Interviewer: A tryptophan stands out on one strand of this site, on a phage head completion protein from Streptomycetaceae. The target's sequence is: MPRHFTDFVEVYRAEIVADAYTKKRDWDDAVKVWAGSASVQPASTTEADSQERETTDIHITVFLPPTANVDSTDRLVVDGITYEVRSEPRIWRQGSLAHIYLRARRVRR

The starting design, a 69-residue minibinder, is: PSKEDAEYIAMIMIGESFDKYPDITDEQQDDIFKHIMDYYDEHGLEDYSEEELKALFLELIDEYMEENQ

In silico complex, binder last:
Amino acid sequence: MPRHFTDFVEVYRAEIVADAYTKKRDWDDAVKVWAGSASVQPASTTEADSQERETTDIHITVFLPPTANVDSTDRLVVDGITYEVRSEPRIWRQGSLAHIYLRARRVRR
Amino acid sequence: PSKEDAEYIAMIMIGESFDKYPDITDEQQDDIFKHIMDYYDEHGLEDYSEEELKALFLELIDEYMEENQ
């Protein structure tokens, strides 16, 4: 479905940095591990009505080419907005629908 | 929507169903896609709107999962 993949997505990966007290990912030095055309869709807003007047979680669904380099700990950048991967990427390798499917949530702060 | 657009819509609707059917297999995905597109072809759905196709394809996914679980 290349003609429907009209969005541009960048994938970033950070290494874990640890000392005696803390263990966290170093997003300041994250590396772009992939970039390319993709399909970005608004995700279901299942919590929107329960939060009713407040949209605290902004989710997207992303369909990537099956050759994209992405894992569950990565972040995505779409139109300058950073998202964190929220699901294990699901790979569909067969037929005309070959793609990677994932959900991501906008990073706050 | 054209057949190619309908195939894209079917991909989206199958992906959205993962929340409801997280254990759906690759074989079931292929079967559902084939069923959806056979239905599209047999009923000549080129004149349906995107929203009409999305609703119909969601119903077809639910029916498949109820019959094949």
């Amino acid at each position: 479905m290349p003609r429907h993949f009209t969005d541009f997505v960048e994938v970033y990966r950070a290494e874990i940095v640890a000392d005696a007290y803390t263990k966290k990912r170093d997003w300041d030095d994250a590396v772009k591990v992939w970039a390319g055309s993709a399909s970005v869709q608004p995700a279901s807003t299942t919590e929107a009505d329960s939060q009713e007047r407040e949209t605290t979680d902004i989710h997207i669904t992303v369909f990537l080419p099956p050759t994209a380099n992405v894992d569950s700990t990565d972040r995505l950048v779409v139109d300058g907005i950073t998202y964190e991967v929220r699901s294990e990427p699901r790979i569909w390798r067969q037929g005309s629908l070959a793609h990677i499917y994932l959900r991501a949530r906008r990073v706050r702060r | 929507p054209s057949k190619e657009d309908a195939e894209y819509i079917a991909m989206i609707m199958i992906g959205e169903s993962f929340d409801k059917y997280p254990d759906i297999t690759d074989e079931q995905q292929d079967d559902i896609f084939k069923h959806i597109m056979d239905y599209y072809d047999e009923h000549g759905l080129e004149d349906y709107s995107e929203e009409e196709l999305k609703a119909l394809f969601l119903e077809l996914i639910d029916e498949y999962m109820e019959e094949n679980q």

How do they meet?

Designer: Every structure and outcome here comes from computation, with nothing measured. The binder's first helix lies across the target's strands, setting M11 and I12 against target F63, while acidic side chains pair with target R3 and R103. Its second helix meets that tryptophan, target W92. This design is our first reference, and a variant replaces it only by doing better.

Interviewer: What happens to binding when the binder carries D5N, I12S and I24V?

Designer: It is predicted to deteriorate sharply. In the reference, D5 forms a salt bridge with target R3, I12 rests on target Q41 and F63, and the backbone of loop residue I24 bonds to target R90. The variant has no reliable placement. Losing both a charge and a hydrophobic side chain may explain that.

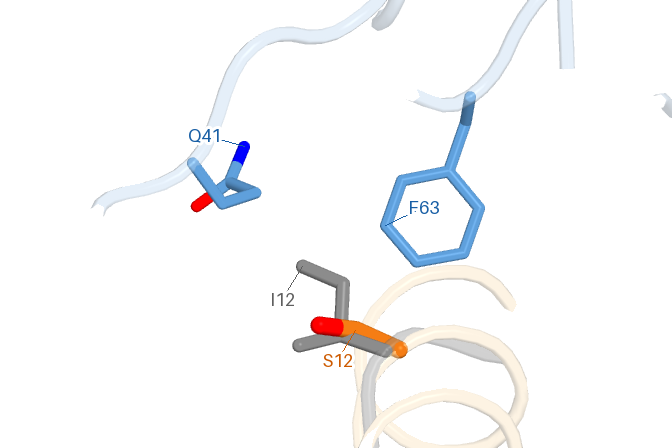
I12S overlaid on the reference pose near target Q41 and F63, with the old side chain gray, the new one orange and target residues blue. The close-ups each come from a single predicted structure, whose polar contacts are dashed; the description keeps to bonds found in a majority of the models.

Interviewer: Is it true that D5Y, I14F and F18Y would leave binding unaffected?

Designer: No, predicted binding rises greatly, and this becomes the reference. All three sit in helix 1. Y5 trades the salt bridge for packing against target H4. F14 reaches target L97 as well as W92. Y18 still lies against target R90 and Y101, and adds a hydrogen bond to target H99. Elsewhere, binder M11 gains target F5 and binder D26 gains target W92, though binder G15 loses its backbone bond to target Y101. Broader aromatic packing and the new hydroxyl plausibly help, but their shares are unknown.

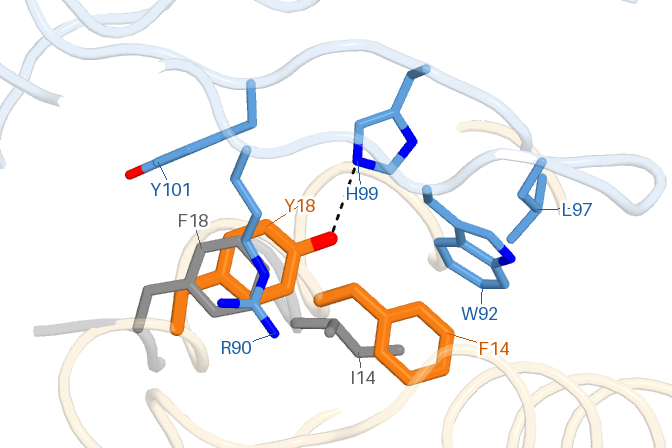
F18Y and I14F among target R90, W92, L97, H99 and Y101.

Interviewer: Tighter or looser after F14I, Y18F and D23N?

Designer: Much looser, as modelled. The two reversions give up the contact with target L97 and the hydrogen bond to target H99, while loop position 23 has no lasting contact either way. Binder Y5 is still present, which suggests it cannot account for the earlier gain alone.

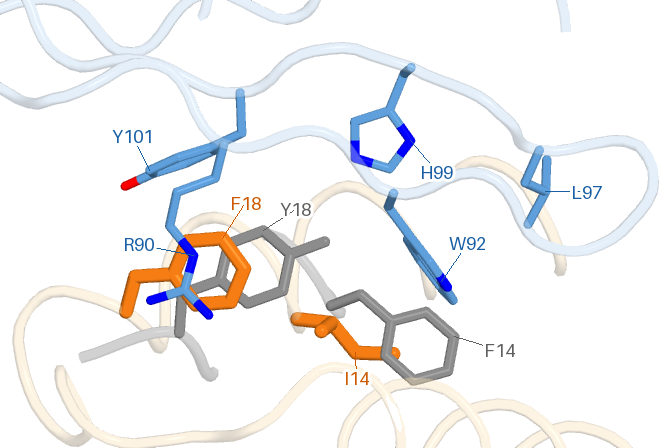
Y18F and F14I beside target R90, W92, L97, H99 and Y101.

Interviewer: Is the Y5E, E7Q, Y18F variant a stronger binder than the reference?

Designer: No, it is predicted to be far weaker, with no dependable pose. In the reference, Y5 leans on target H4, E7 grazes target L97, and Y18 bonds to target H99. Phenylalanine lacks the hydroxyl for that bond, a possible cause, though not an isolated one.

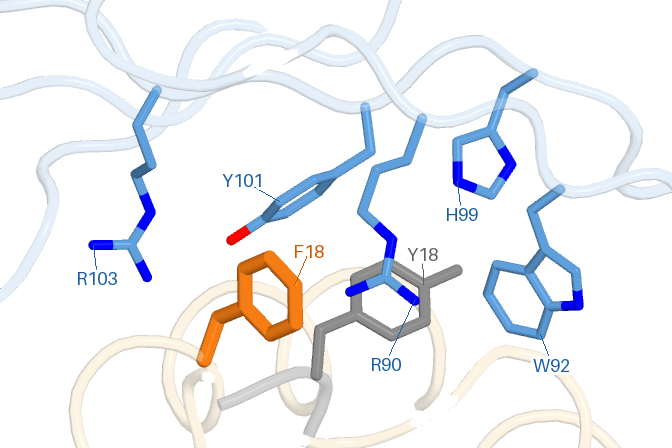
Y18F with target R90, H99, Y101 and R103.

Interviewer: How does binding respond to M11V, I12N and F14I?

Designer: It is expected to worsen greatly. These helix 1 positions normally cover a largely hydrophobic surface: M11 meets target F5, F63 and H99, I12 meets target Q41 and F63, and F14 meets target W92 and L97. Shorter or more polar replacements probably cover it poorly, but no trustworthy complex emerges to show how.

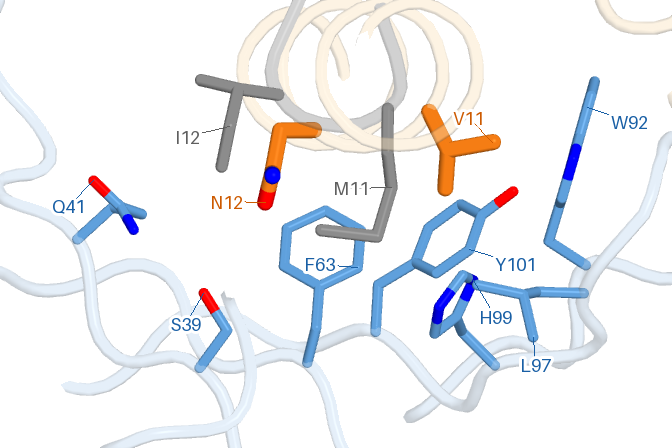
M11V and I12N facing target Q41, F63, L97 and H99.

Interviewer: Would Y5E, I24M and Q29K leave binding unchanged?

Designer: No, computed binding rises substantially, and these mutations join the reference. In helix 2, K29 keeps the glutamine's packing against target W92 and adds a hydrogen bond to the backbone of target I91. Binder F33 now also reaches target W92. Meanwhile, E5 only brushes target H4, and position 24 loses its backbone bond to target R90. Lysine may suit this spot because its carbon chain can lie along a ring while its amine reaches a carbonyl, though the three mutations are not separated.

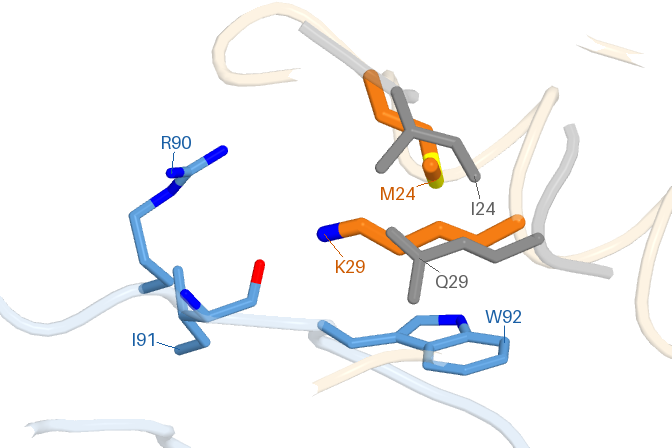
Q29K and I24M near target R90, I91 and W92.

Interviewer: Do E16Q, D19L and D26Q tighten or loosen binding?

Designer: They loosen it greatly in the prediction, leaving the placement uncertain. E16 hardly meets target S44, but D19 in helix 1 forms a salt bridge with target R103, and D26 in helix 2 touches target W92 and bonds to the backbone of target R93. Removing three negative charges probably suits this arginine-rich site poorly.

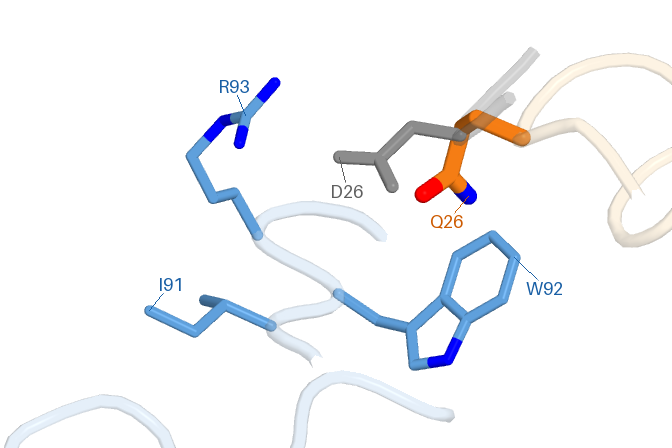
D26Q beside target I91, W92 and R93.

Interviewer: Does the variant with I12M, D26N and D41E bind more strongly than the reference?

Designer: No, far more weakly, by prediction. M12 only skims target F63, where isoleucine packs against both it and target Q41. N26 stays on target W92 but loses the bond to target R93. Binder K29 also loses its bond to target I91 and sits near the like charge of target R90. Position 41 makes no stable contact, so the other two mutations are likelier causes.

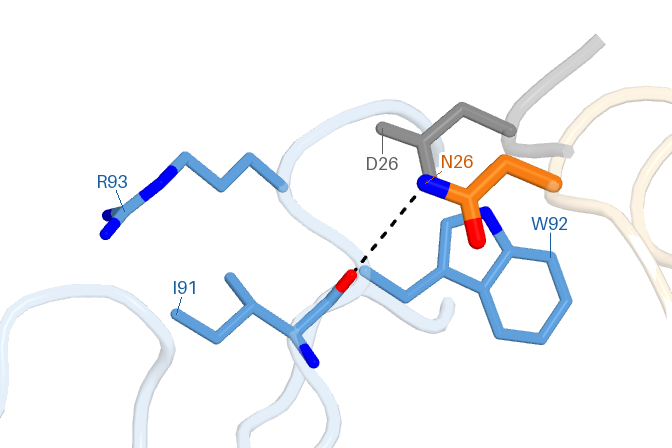
D26N next to target I91, W92 and R93.

Interviewer: What becomes of binding with Y8F, F14I and D26N?

Designer: Modelled binding deteriorates badly. In helix 1, F8 still packs against the target but cannot make tyrosine's hydrogen bonds to target S39 and Q41. I14 loses target L97, and N26 bonds to the backbone of target I91 instead of R93. Binder Y18 and K29 lose their bonds to target H99 and I91, so the damage seems spread across the interface.

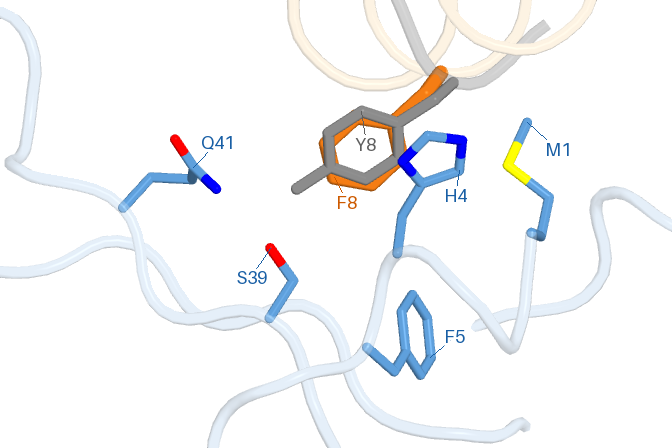
Y8F among target M1, H4, F5, S39 and Q41.

Interviewer: Is binding indifferent to E7I, P22A and K29A?

Designer: No, it is predicted to drop steeply. I7 gains packing against target M1, but loop position 22 loses its backbone bond to target R90, which binder M24 picks up. A29 still touches target W92 yet has no amine for target I91. Binder D26 loses its bond to target R93, and binder F33 leaves target W92. A weaker hold by helix 2 may outweigh the gains.

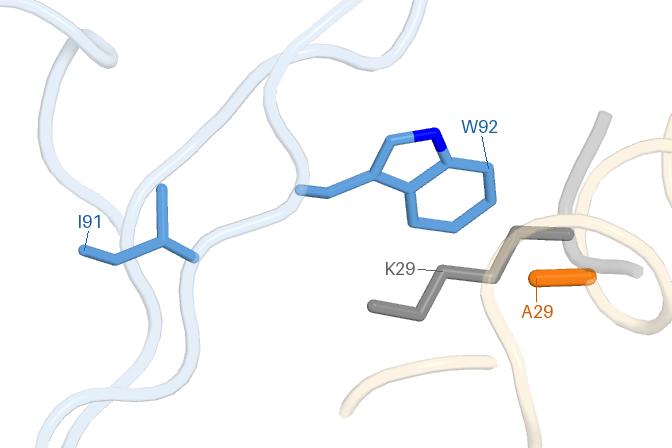
K29A beside target I91 and W92.

Interviewer: Tighter or looser with G15S, Y21W and F33D?

Designer: Far looser is the prediction, without a credible pose. G15 lies just within reach of target F63 and Y101, and loop residue Y21 grazes target R90, so larger residues might crowd either spot. F33 in helix 2 covers target W92 and L97, a nonpolar patch where aspartate would probably be costly to bury.

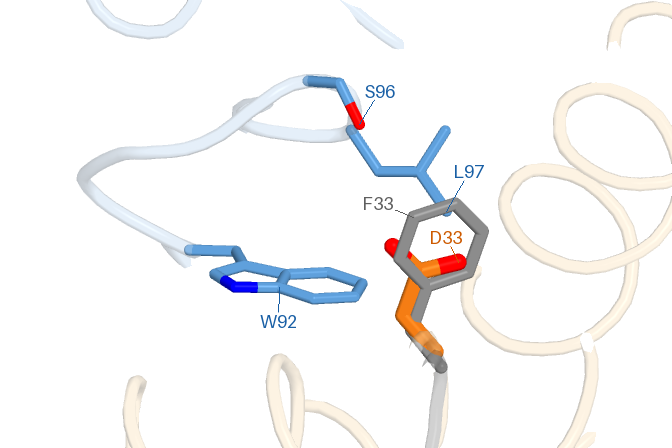
F33D overlaid on the reference pose near target W92, S96 and L97.

Interviewer: Do M11F, I12D and Y18F make a stronger binder than the reference?

Designer: No, a much weaker one is expected, and its placement is unresolved. A rigid ring replaces the flexible M11 that fits among target F5, F63, L97 and H99. Aspartate brings charge to the position facing target F63, and F18 lacks the hydroxyl for target H99. Any of these could contribute.

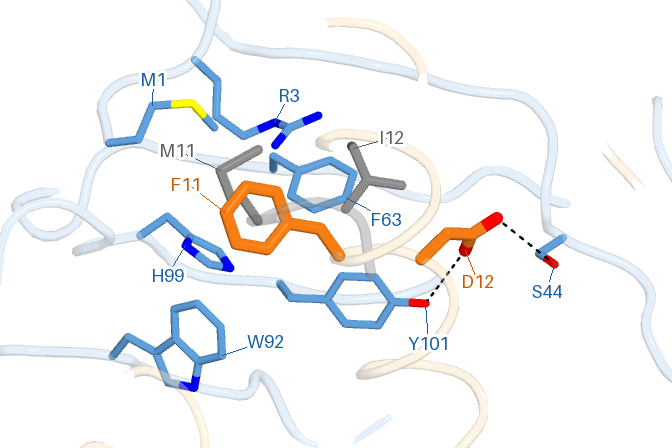
M11F and I12D with target F63, W92, H99 and Y101.

Interviewer: What do Y8Q, G15Y and P22W do to binding?

Designer: They are computed to weaken it severely, and no convincing complex forms. Glutamine removes the ring that Y8 lays against target H4 and S39. Tyrosine adds bulk close to target F63 and Y101, and replacing proline may reshape the loop that bonds to target R90. These are inferences from the reference's contacts.

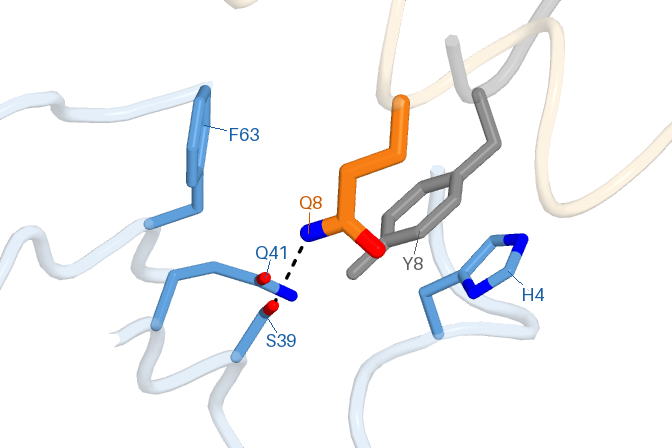
Y8Q near target H4, S39, Q41 and F63.

Interviewer: Would binding stay the same with Y18F, D26E and A55E?

Designer: No, predicted binding falls a long way. F18 packs against target R90, Y101 and R103, but the hydrogen bonds to target H99 and R90 are gone. E26 keeps the aspartate's contacts, and position 55 in helix 3 has no persistent ones. Binder K29 and D30 also lose their bonds to target I91 and W92. The missing hydroxyl is the leading suspect, although the longer E26 could disturb helix 2.

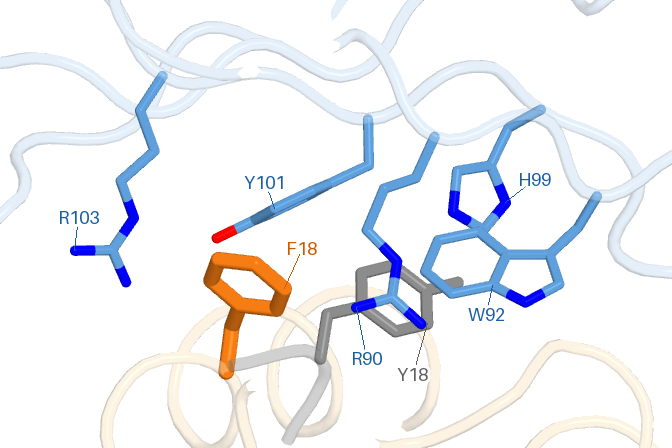
Y18F among target R90, W92, H99, Y101 and R103.

Interviewer: Is binding tighter or looser after E7D, E16Q and Y18R?

Designer: Much looser in the model, with no settled pose. E7 and E16 make only glancing contact with target L97 and S44. Arginine at 18 removes a well-packed ring and would put positive charge near target R90 and R103, which plausibly repel it.

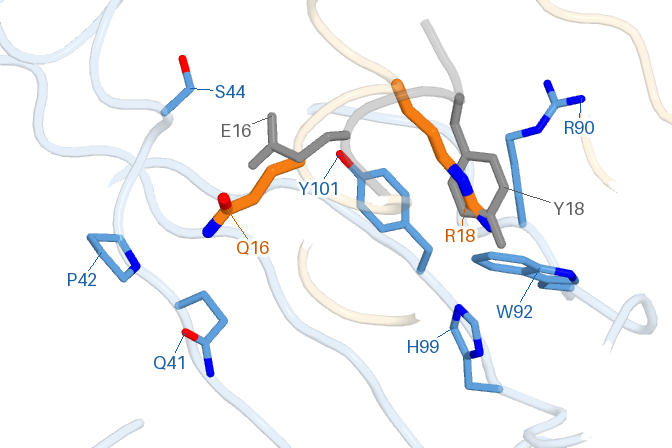
Y18R and E16Q with target S44, R90, H99 and Y101.

Interviewer: Is the I12D, F14I, K29A variant stronger than the reference?

Designer: No, its predicted binding is far weaker, and its contacts cannot be trusted. The mutations remove hydrophobic cover from target F63, the ring spanning target W92 and L97, and the amine bonding to target I91. Several anchors probably weaken together.

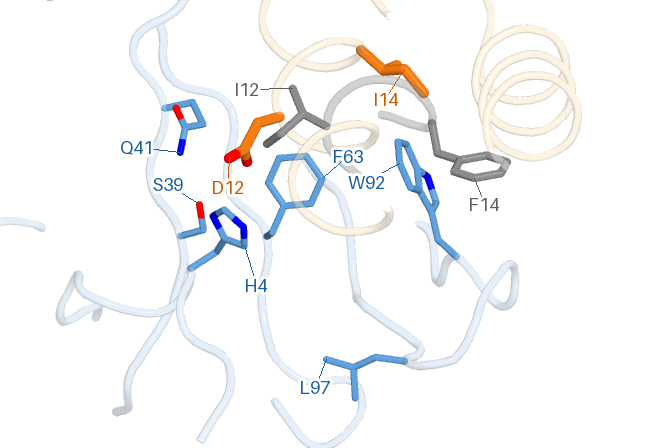
I12D and F14I facing target Q41, F63, W92 and L97.

Interviewer: What happens to binding with M11K, D26E and K29A?

Designer: It is expected to deteriorate greatly, again without a reliable pose. K11 would carry charge into methionine's place among target F5, F63, L97 and H99. E26 lengthens a side chain that bonds to target R93, and A29 forfeits lysine's bond to target I91. Buried charge is a reasonable explanation, but it is not tested alone.

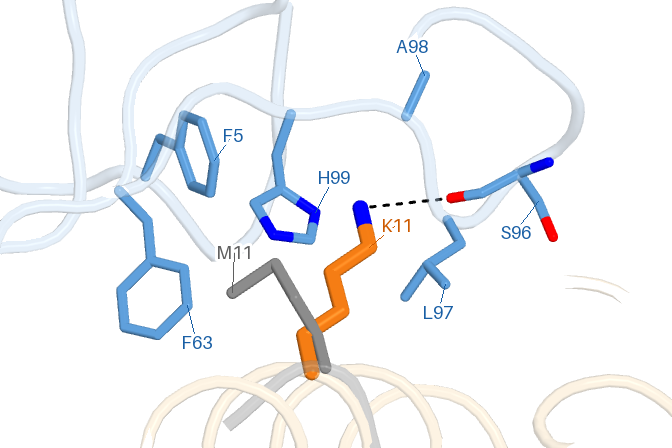
M11K among target F5, F63, L97 and H99.

Interviewer: Which design comes out best overall?

Designer: The one carrying D5E, I14F, F18Y, I24M and Q29K relative to the start. It is predicted to bind far better than the starting design, with a confidently modelled interface. Its sequence is: PSKEEAEYIAMIMFGESYDKYPDMTDEQKDDIFKHIMDYYDEHGLEDYSEEELKALFLELIDEYMEENQ

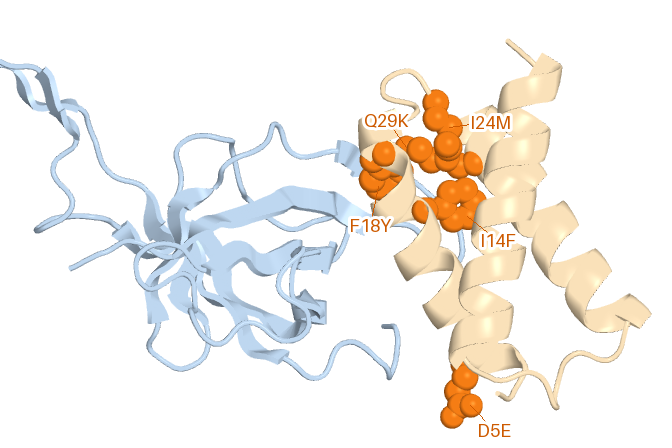
The whole final complex, with the target pale blue, the binder pale orange and side chains that differ from the start as orange spheres.

Interviewer: What does this target want from a binder?

Designer: The predictions favor a hydrophobic first helix with a hydrogen-bonding tyrosine toward each end. Binder Y8 bonds to target S39 and Q41, while binder Y18 bonds to target H99 and lies against target R90 and Y101. Between them, flexible M11 and branched I12 cover target F63, and aromatic F14 joins F33 from helix 2 over target W92 and L97.

Around that core, they favor binder D26 and K29 bonding to the target backbone on either side of W92, binder D30 bonding to the tryptophan itself, and a loop with P22 bonding through its backbone to target R90. Acids at binder positions 4 and 19 pair with target R3 and R103.

The predictions disfavor variants that put charged or polar residues at 11, 12 or 33, strip either tyrosine's hydroxyl, shrink 14 or 29, enlarge G15, or replace D19 or D26. Because the mutations come in groups, each single-position preference remains an inference.